Substitutions in an antibody Fv against an HPF/RaiA family protein

The target, an HPF/RaiA family ribosome-associated protein from Alphaproteobacteria: MSFPKAELERAIRDEIKSIKDEAIKRGNSGSKGSWEPEIDSLNALRISLRIEDEISVTIAEDKIPAGGFSDAESCVTAFLKEAEQAWATAKAQEEV

The starting Fv, numbered sequentially along each chain (H: marks heavy, L: light, and unprefixed residues are the target's): VH: EVQLVESGGGLVQPGGSLRLSCAASGYTVSSYLTNWVRQAPGKGLEWVGRIHQLVGLLQYSGKFKGRFTISADTSKNTAYLQMNSLRAEDTAVYYCARIEFGTGTRKAVWGQGTLVTVSS VL: DIQMTQSPSSLSASVGDRVTITCRSSQSNYGSSGFNNLEWYQQKPGKAPKLLIYKVSNLQSGVPSRFSGSGSGTDFTLTISSLQPEDFATYYCFQHKKYSRTFGQGTKVEIK

The predicted pose of the binder on its target:
Amino acid sequence: MSFPKAELERAIRDEIKSIKDEAIKRGNSGSKGSWEPEIDSLNALRISLRIEDEISVTIAEDKIPAGGFSDAESCVTAFLKEAEQAWATAKAQEEV
Amino acid sequence: EVQLVESGGGLVQPGGSLRLSCAASGYTVSSYLTNWVRQAPGKGLEWVGRIHQLVGLLQYSGKFKGRFTISADTSKNTAYLQMNSLRAEDTAVYYCARIEFGTGTRKAVWGQGTLVTVSS
Amino acid sequence: DIQMTQSPSSLSASVGDRVTITCRSSQSNYGSSGFNNLEWYQQKPGKAPKLLIYKVSNLQSGVPSRFSGSGSGTDFTLTISSLQPEDFATYYCFQHKKYSRTFGQGTKVEIK
Repeated sequence: MSFPKAELERAIRDEIKSIKDEAIKRGNSGSKGSWEPEIDSLNALRISLRIEDEISVTIAEDKIPAGGFSDAESCVTAFLKEAEQAWATAKAQEEV
Repeated sequence: EVQLVESGGGLVQPGGSLRLSCAASGYTVSSYLTNWVRQAPGKGLEWVGRIHQLVGLLQYSGKFKGRFTISADTSKNTAYLQMNSLRAEDTAVYYCARIEFGTGTRKAVWGQGTLVTVSS
Repeated sequence: DIQMTQSPSSLSASVGDRVTITCRSSQSNYGSSGFNNLEWYQQKPGKAPKLLIYKVSNLQSGVPSRFSGSGSGTDFTLTISSLQPEDFATYYCFQHKKYSRTFGQGTKVEIK
């Protein structure tokens, strides 16, 4: 089976949307300073949990930048890369 | 190593409220997902909801939305299920559990369950 | 909501029998290629459920090889190739994908 890139990308984007929608409900949707990341490290950890839920692979904590991600697109790109690497490793171990 | 212990069950009248506790040991409850699952006598398992306190993840089955609230207290290493406006059909054994899998984690951990009886 | 329907609701069998339990999901887009988050649990009276199989066909550590899982898409099967006395229990399928988490209604396996 090939890595389910499109499905996982949709799930990551859905999770990012959920994070932002919840921030709006709490009244934290106001402008943030330009130096603050769009996706902070706690929200990145939450996204990694969604990835585990979707494709049953764990993203190592040291692959999550301590400062988070400056924008959603860089977050999506980084997680797809890390998830594909973890997925490939898990597939290799499963076949042994 | 890792254990979950439910408590707080008992007899309650319809319309009443009850708070269940899920005490964790061997790990920090706020850093992992905690699920609540219930089972009415003689019936099947039913997922209620889950929490990951550190990242702010809180999800419910649509069946219980508005009556049940899940929370956690890091200082007591405990997750909670607050149940309000209880009905006879809420009579069940309530479990807390870590049931999510990742490639590096294949252990499910369940508590022993706590019985809630909603009866006049 | 994704509903999971098990068949049969109960069955009677003898030690040594081959037992097959099915689980069907209500949505055709569940179980996309590569990964299906479908699990099988065993539960004995008065006990918490015990995980048997994860991701459709993977045996949990310590589970006997007489248990096997298969399926894809909307249809999944748990098979016990030669029923043993300790296998008389209720079995549940469980799906978890995105925000949907649903157990099947259960299948009780009884001694004939």

All structures and binding outcomes here were predicted computationally, and none was measured.

1. With H:Thr103Gly and L:Lys98Tyr, predicted binding was much stronger than for the starting Fv, and this mutant became the running best. In CDR-L3, L:Lys98 had formed a salt bridge with Asp14 but sat against the positively charged Arg50. The tyrosine packed on Arg50 and Glu15 and hydrogen-bonded to Glu15, plausibly replacing repulsion with useful contact. In CDR-H3, the threonine had grazed Thr58, and the glycine made no steady contact. Elsewhere, H:Phe101 gained packing on Glu52 and Ser56, and L:Lys55 paired with Glu94. Neither substitution could be credited alone.

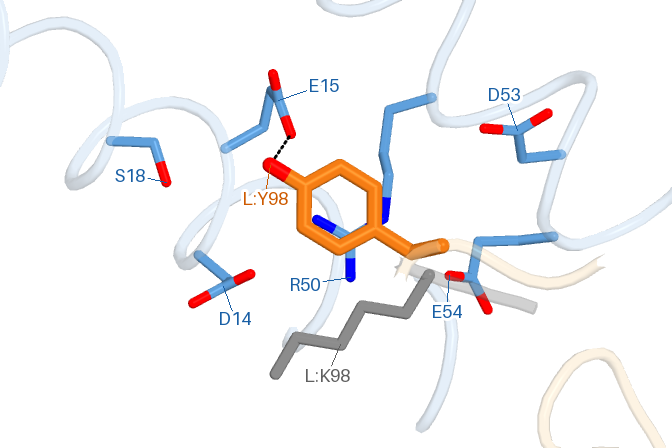
L:Lys98Tyr near Asp14, Glu15 and Arg50, with the old side chain gray, the new one orange and target residues blue. Only one of the repeated predictions is pictured each time, with dashes for its possible hydrogen bonds; only those that persist from model to model count as bonds in the text.

2. Together, H:Gly56Ala, H:Phe101Val and L:Tyr30Pro were predicted to be neutral, leaving the running best in place. The alanine kept the backbone hydrogen bond from CDR-H2 to Arg46, and the valine packed on Glu52 and Ser56 as the phenylalanine had. Both tyrosine and proline in CDR-L1 only brushed the target, so little changed at the interface.

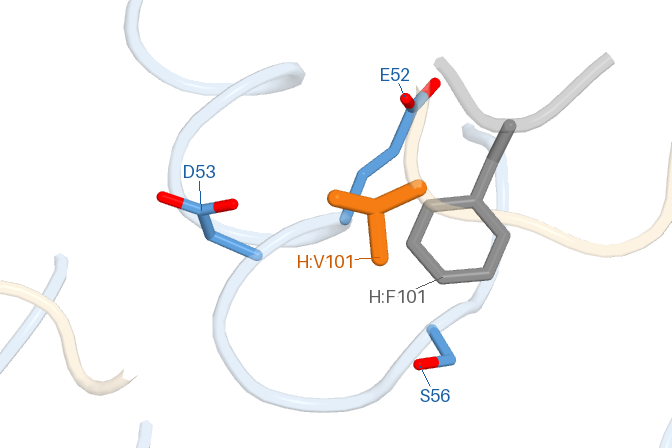
H:Phe101Val near Glu52, Asp53 and Ser56, with the old binder overlaid on the new pose.

3. The mutant carrying H:Val55Trp, L:Tyr98Lys and L:Tyr99Ala ranked far lower and was dropped. It could not be placed reliably on the target. H:Val55 had packed on the helical residues Leu45 and Arg46, while L:Tyr98 and L:Tyr99 had hydrogen-bonded to Glu15 and Asp14, respectively. Crowding by tryptophan, the loss of those bonds or the return of a positive charge near Arg50 could each have contributed.

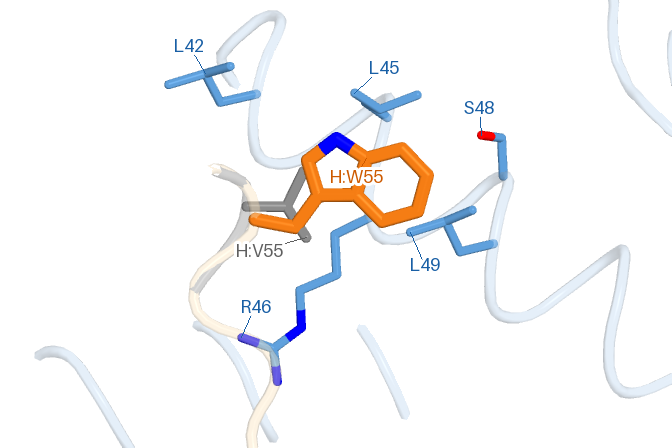
H:Val55Trp near Leu45, Arg46 and Leu49, with the mutant overlaid on the earlier pose.

4. On its own, H:Phe101Trp was predicted to be beneficial and was carried forward. The tryptophan kept the packing on Glu52 and Ser56 and added a hydrogen bond to the Glu52 backbone. Its indole NH is a donor that phenylalanine lacks, which probably accounted for the gain.

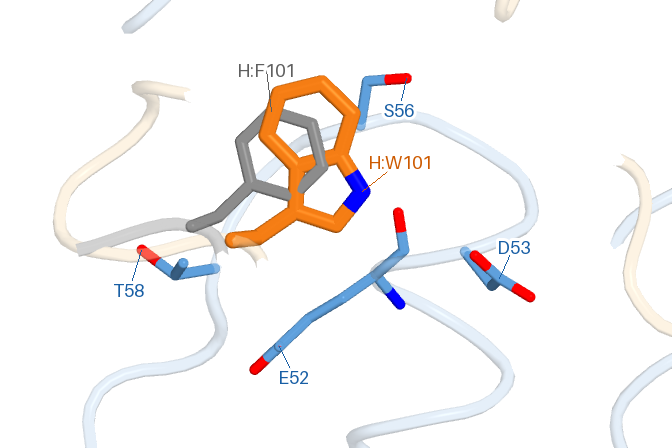
H:Phe101Trp near Glu52, Ser56 and Thr58.

5. Combining H:Arg50Leu, H:Leu54Ala and L:Asn37Arg gave weaker predicted binding, and none was kept. The Fv adopted a different pose. H:Arg50 lost its salt bridge with Asp53, and shortening H:Leu54 gave up the packing on Leu42. L:Asn37 had hydrogen-bonded to Ser56 and the Asp53 backbone, whereas the arginine paired with Glu52. That new salt bridge apparently did not make up for the losses.

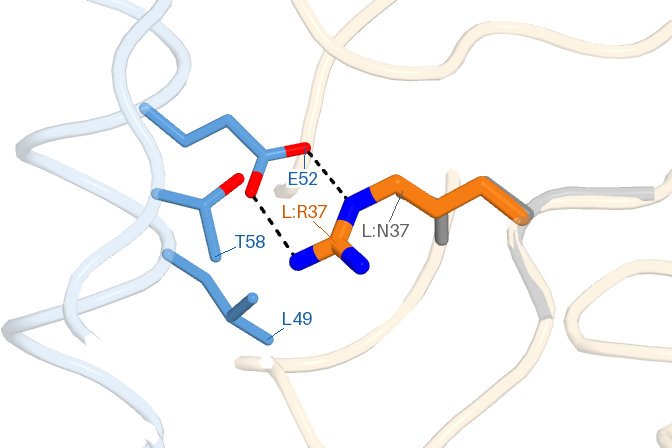
L:Asn37Arg near Leu49, Glu52 and Thr58, with the old binder overlaid on the new pose.

6. H:Arg50Tyr, H:Leu57Pro and L:Ser33Pro were jointly predicted to be very harmful and were discarded. No dependable pose emerged. Tyrosine could not supply the charge that H:Arg50 had offered Asp53. H:Leu57 and L:Ser33 had only skimmed the target, but prolines restrict the backbone and may have distorted CDR-H2 and CDR-L1.

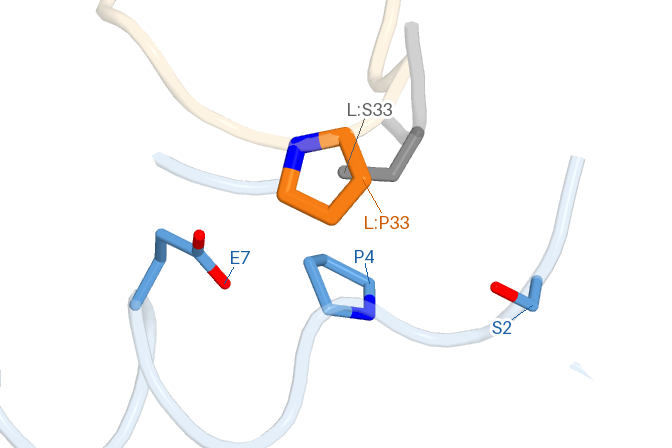
L:Ser33Pro near Ser2, Pro4 and Glu7.

7. H:Leu33Trp with L:Phe35Val ranked about level with the running best, which stayed. The tryptophan in CDR-H1 just reached Leu49, where leucine had made no steady contact. The valine in CDR-L1 kept the phenylalanine's packing on Ile55 but lost Met1 and Trp87. CDR-H2 gained packing on Leu49 and Arg46, while the hydrogen bonds from H:Gly56 to Arg46 and H:Trp101 to Glu52 disappeared. Gains and losses may have cancelled.

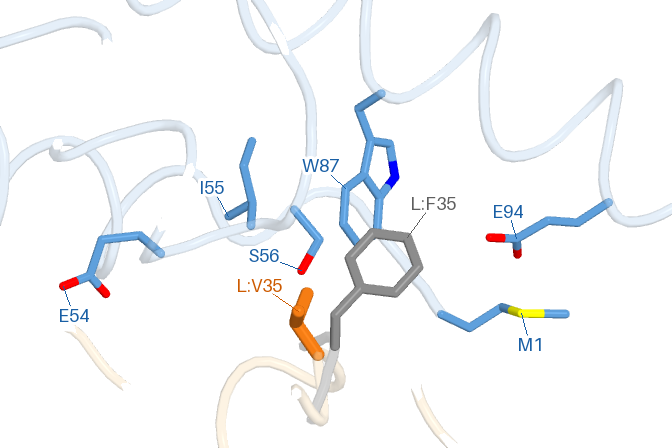
L:Phe35Val near Met1, Ile55 and Trp87.

8. The single substitution L:Tyr98Asn was inferior by the score, so the tyrosine stayed. Asparagine only grazed Glu54, losing the hydrogen bond to Glu15 and the packing on Glu15 and Arg50, although L:Tyr99 now packed on Arg50. Since asparagine is also uncharged, the tyrosine's value seemed to include its reach and ring surface, beyond simply avoiding repulsion.

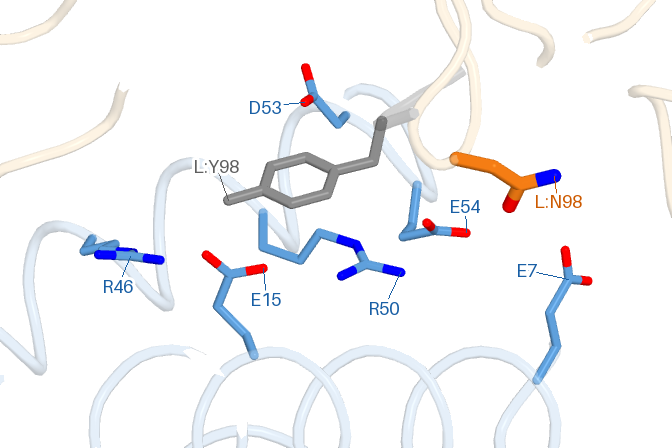
L:Tyr98Asn near Glu15, Arg50 and Glu54.

9. For H:Trp101Ile plus L:Arg101Ser, predicted binding was much weaker, and the pair was rejected. Isoleucine packed on Glu52 and Asp53 but could not hydrogen-bond as tryptophan had. Serine gave up the salt bridge from CDR-L3 to Asp53. H:Arg50 and L:Asn37 also lost their bonds to Asp53, and L:Lys55 let go of Glu94. Despite a new backbone bond from L:Tyr98 to Asp53, the unravelling of this polar network was a likely cause.

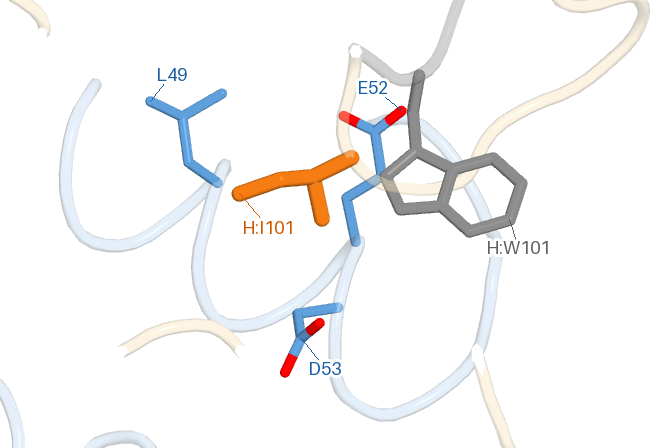
H:Trp101Ile near Leu49, Glu52 and Asp53, with the old binder overlaid on the new pose.

10. The pair H:Trp101Asp and L:Phe35Ile was predicted to be deleterious and was not retained. Aspartate put a negative charge beside Glu52, probably a repulsive arrangement, where tryptophan had packed and hydrogen-bonded. Isoleucine kept none of the phenylalanine's contacts with Met1, Ile55 and Trp87. L:Lys55 traded its Glu94 salt bridge for a bond to the Ser56 backbone, and L:Lys97 paired with Glu7.

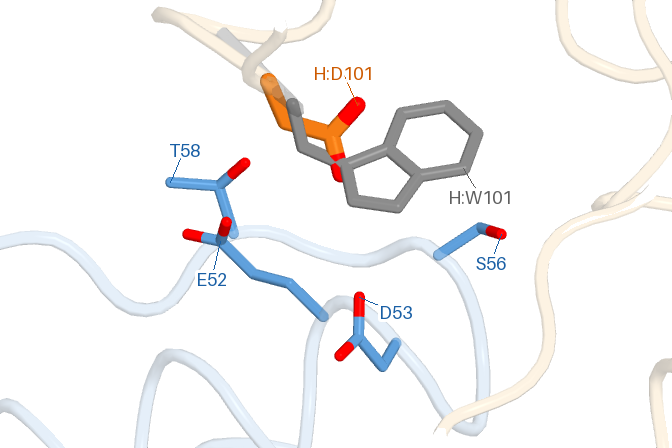
H:Trp101Asp near Glu52, Asp53 and Ser56.

11. With H:Trp101Thr, H:Gly102Ile and L:Tyr99Asn, the mutant ranked far lower and was set aside. The pose shifted, and threonine kept only the packing on Glu52. Isoleucine lost the glycine's slight touch on Thr58, asparagine lost the tyrosine's hydrogen bond to Asp14, and H:Gly56 no longer bonded to Arg46. Weakening both CDR3 loops together may have loosened the fit.

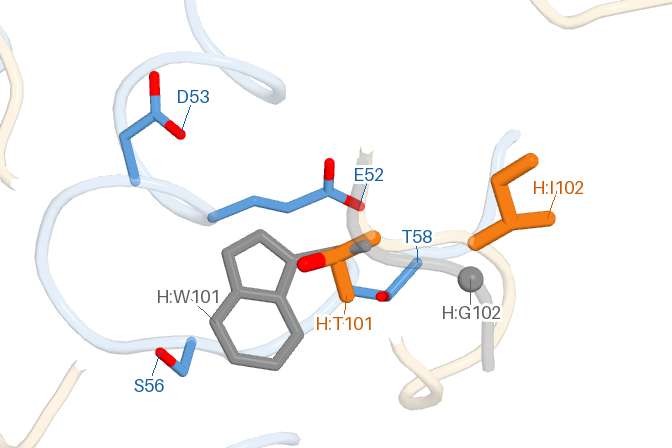
H:Trp101Thr and H:Gly102Ile near Glu52, Ser56 and Thr58.

12. H:Val55Asp alone was predicted to be strongly deleterious, so valine remained. The aspartate still touched Leu45 but lost Arg46 and lay near the like-charged Glu61. As the pose shifted, CDR-H2 repacked along the helix, losing the H:Arg50 salt bridge to Asp53 and the H:Gly56 bond to Arg46. This leucine-rich patch appeared to need a nonpolar partner, even with Arg46 nearby.

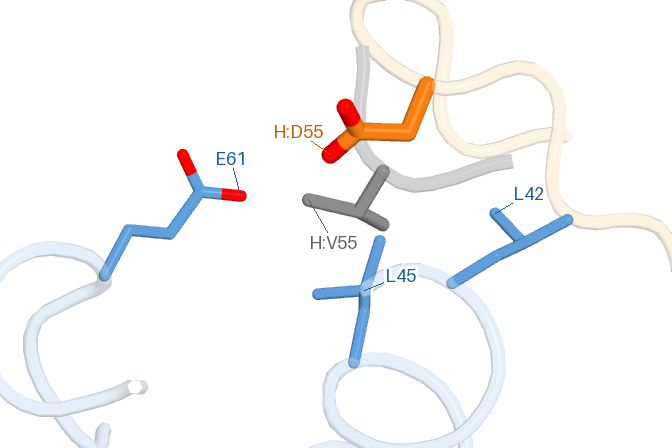
H:Val55Asp near Leu42, Leu45 and Glu61, with the old binder overlaid on the new pose.

13. The combination of H:Leu54His, L:Asn37Tyr and L:Tyr98Lys was far inferior by the score and went no further. Its pose was too uncertain to interpret. The substitutions offered Leu42 a more polar partner, replaced the small amide that had bonded to Asp53 and Ser56 with a bulky ring, and restored the lysine that had sat near Arg50. Their separate effects were unresolved.

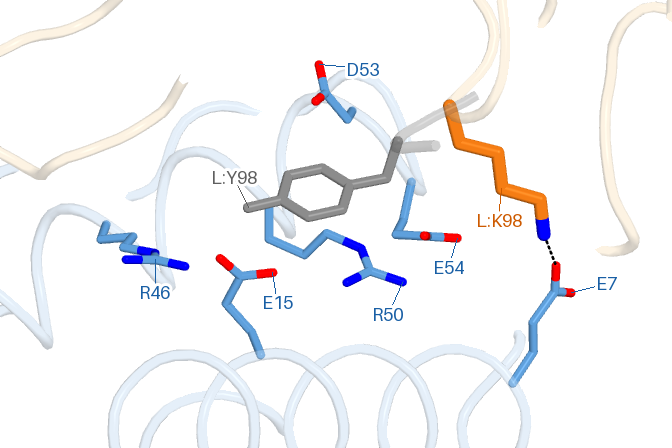
L:Tyr98Lys near Glu15, Arg50 and Asp53.

14. H:Trp101His and L:Lys97Arg ranked lower as a pair, and the running best held. Histidine can donate a hydrogen bond, yet its smaller ring made only glancing contact with Glu52, and the H:Gly56 bond to Arg46 also went. Neither lysine nor arginine at L:97 engaged the target steadily, which pointed tentatively to the loss of tryptophan.

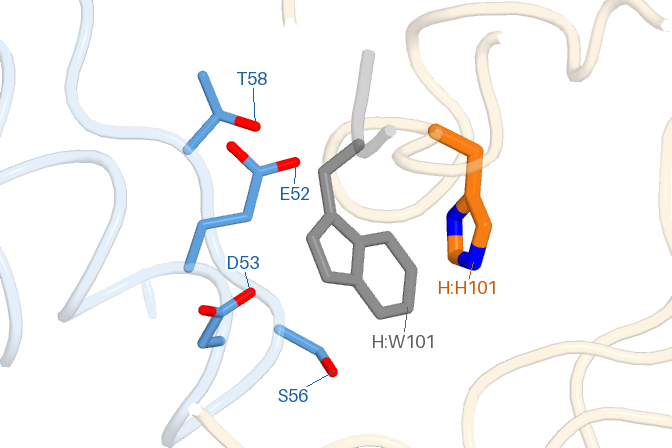
H:Trp101His near Glu52, Ser56 and Thr58.

15. After H:Leu57Val and L:Arg101Phe, predicted binding was far weaker, and both were abandoned. The model found no convincing pose. H:Leu57 had been only marginally in contact with Glu15 and Arg46, so removing the L:Arg101 salt bridge to Asp53 was the likelier cause. That fitted mutant 9, though neither mutant isolated this arginine.

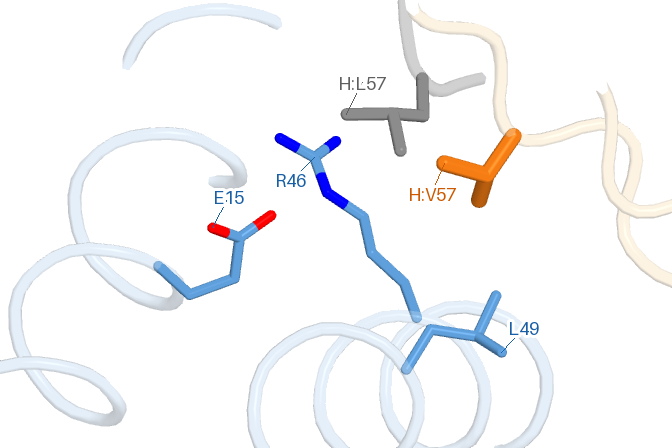
H:Leu57Val near Glu15, Arg46 and Leu49.

16. The set H:Ser30Gly, H:Leu33Trp and H:Gly102Val was predicted to be helpful and became the running best. Direct contacts explained little: H:30 stayed off the target, the tryptophan brushed Leu49, and the valine grazed Thr58 as glycine had. However, H:Leu54 gained packing on Leu45, H:Val55 on Leu49 and H:Leu57 on Arg46, while H:Gly56 lost its bond to Arg46. Closer CDR-H2 packing may have helped, but similar changes accompanied H:Leu33Trp in mutant 7 without a net gain.

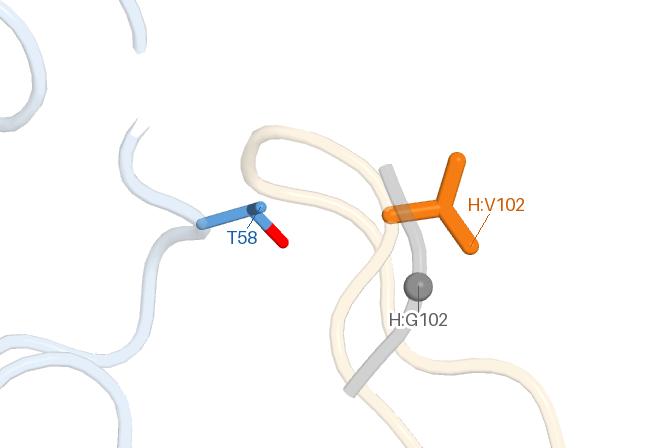
H:Gly102Val near Thr58.

17. H:Gly103Val with L:Gly31Asn was predicted to be harmful and was not adopted. By now H:Gly103 was hydrogen-bonding through its backbone to Thr58, whereas valine hardly touched that residue, and H:Trp101 lost its own backbone bond to it. A branched side chain probably hindered the close approach of the two loops. In CDR-L1, asparagine gained a bond to the Glu54 backbone and L:Phe35 reached Lys91, apparently too little to compensate.

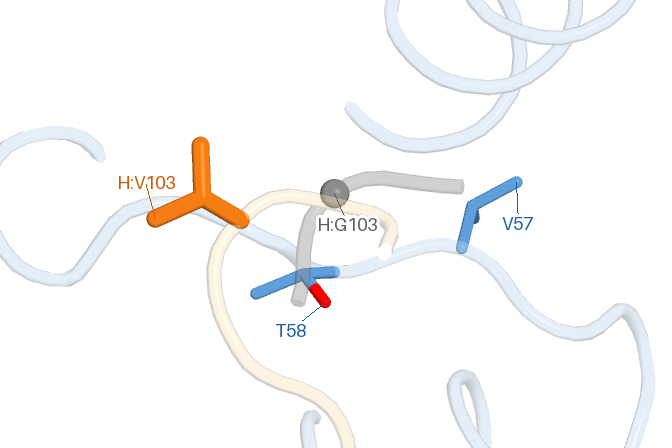
H:Gly103Val near Val57 and Thr58.

The overall best was mutant 16, which ranked far higher than the start and had a confidently predicted interface. It carried H:Ser30Gly, H:Leu33Trp, H:Phe101Trp, H:Gly102Val, H:Thr103Gly and L:Lys98Tyr.

Its sequence: VH: EVQLVESGGGLVQPGGSLRLSCAASGYTVGSYWTNWVRQAPGKGLEWVGRIHQLVGLLQYSGKFKGRFTISADTSKNTAYLQMNSLRAEDTAVYYCARIEWVGGTRKAVWGQGTLVTVSS VL: DIQMTQSPSSLSASVGDRVTITCRSSQSNYGSSGFNNLEWYQQKPGKAPKLLIYKVSNLQSGVPSRFSGSGSGTDFTLTISSLQPEDFATYYCFQHKYYSRTFGQGTKVEIK

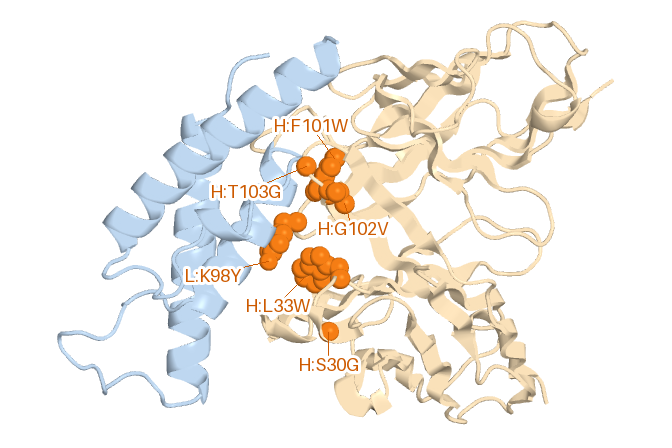
The final complex, with the target pale blue, the binder pale orange and side chains that differ from the start as orange spheres.

For this target, the predictions favored a polar network around Asp53, with arginines at H:50 and L:101 for salt bridges and asparagine at L:37 bonding to its backbone and to Ser56. L:Lys55 added a salt bridge to Glu94. Along the helix bearing Leu42, Leu45, Arg46 and Leu49, they favored packing by H:His52 and the aliphatic H:Leu54, H:Val55 and H:Leu57. Tryptophan did best at H:101 against Glu52 and Ser56, although its bond to Glu52 was absent from the final model, where its backbone bonded to Thr58. Tyrosine suited L:98 against Arg50, and glycine suited H:103 beside Thr58.

The predictions argued against acidic residues at H:55 or H:101, lysine or asparagine at L:98, a branched side chain at H:103, and removal of either arginine facing Asp53. Single substitutions supported the preferences at H:55, H:101 and L:98, while the rest relied on modelled contacts and combined substitutions.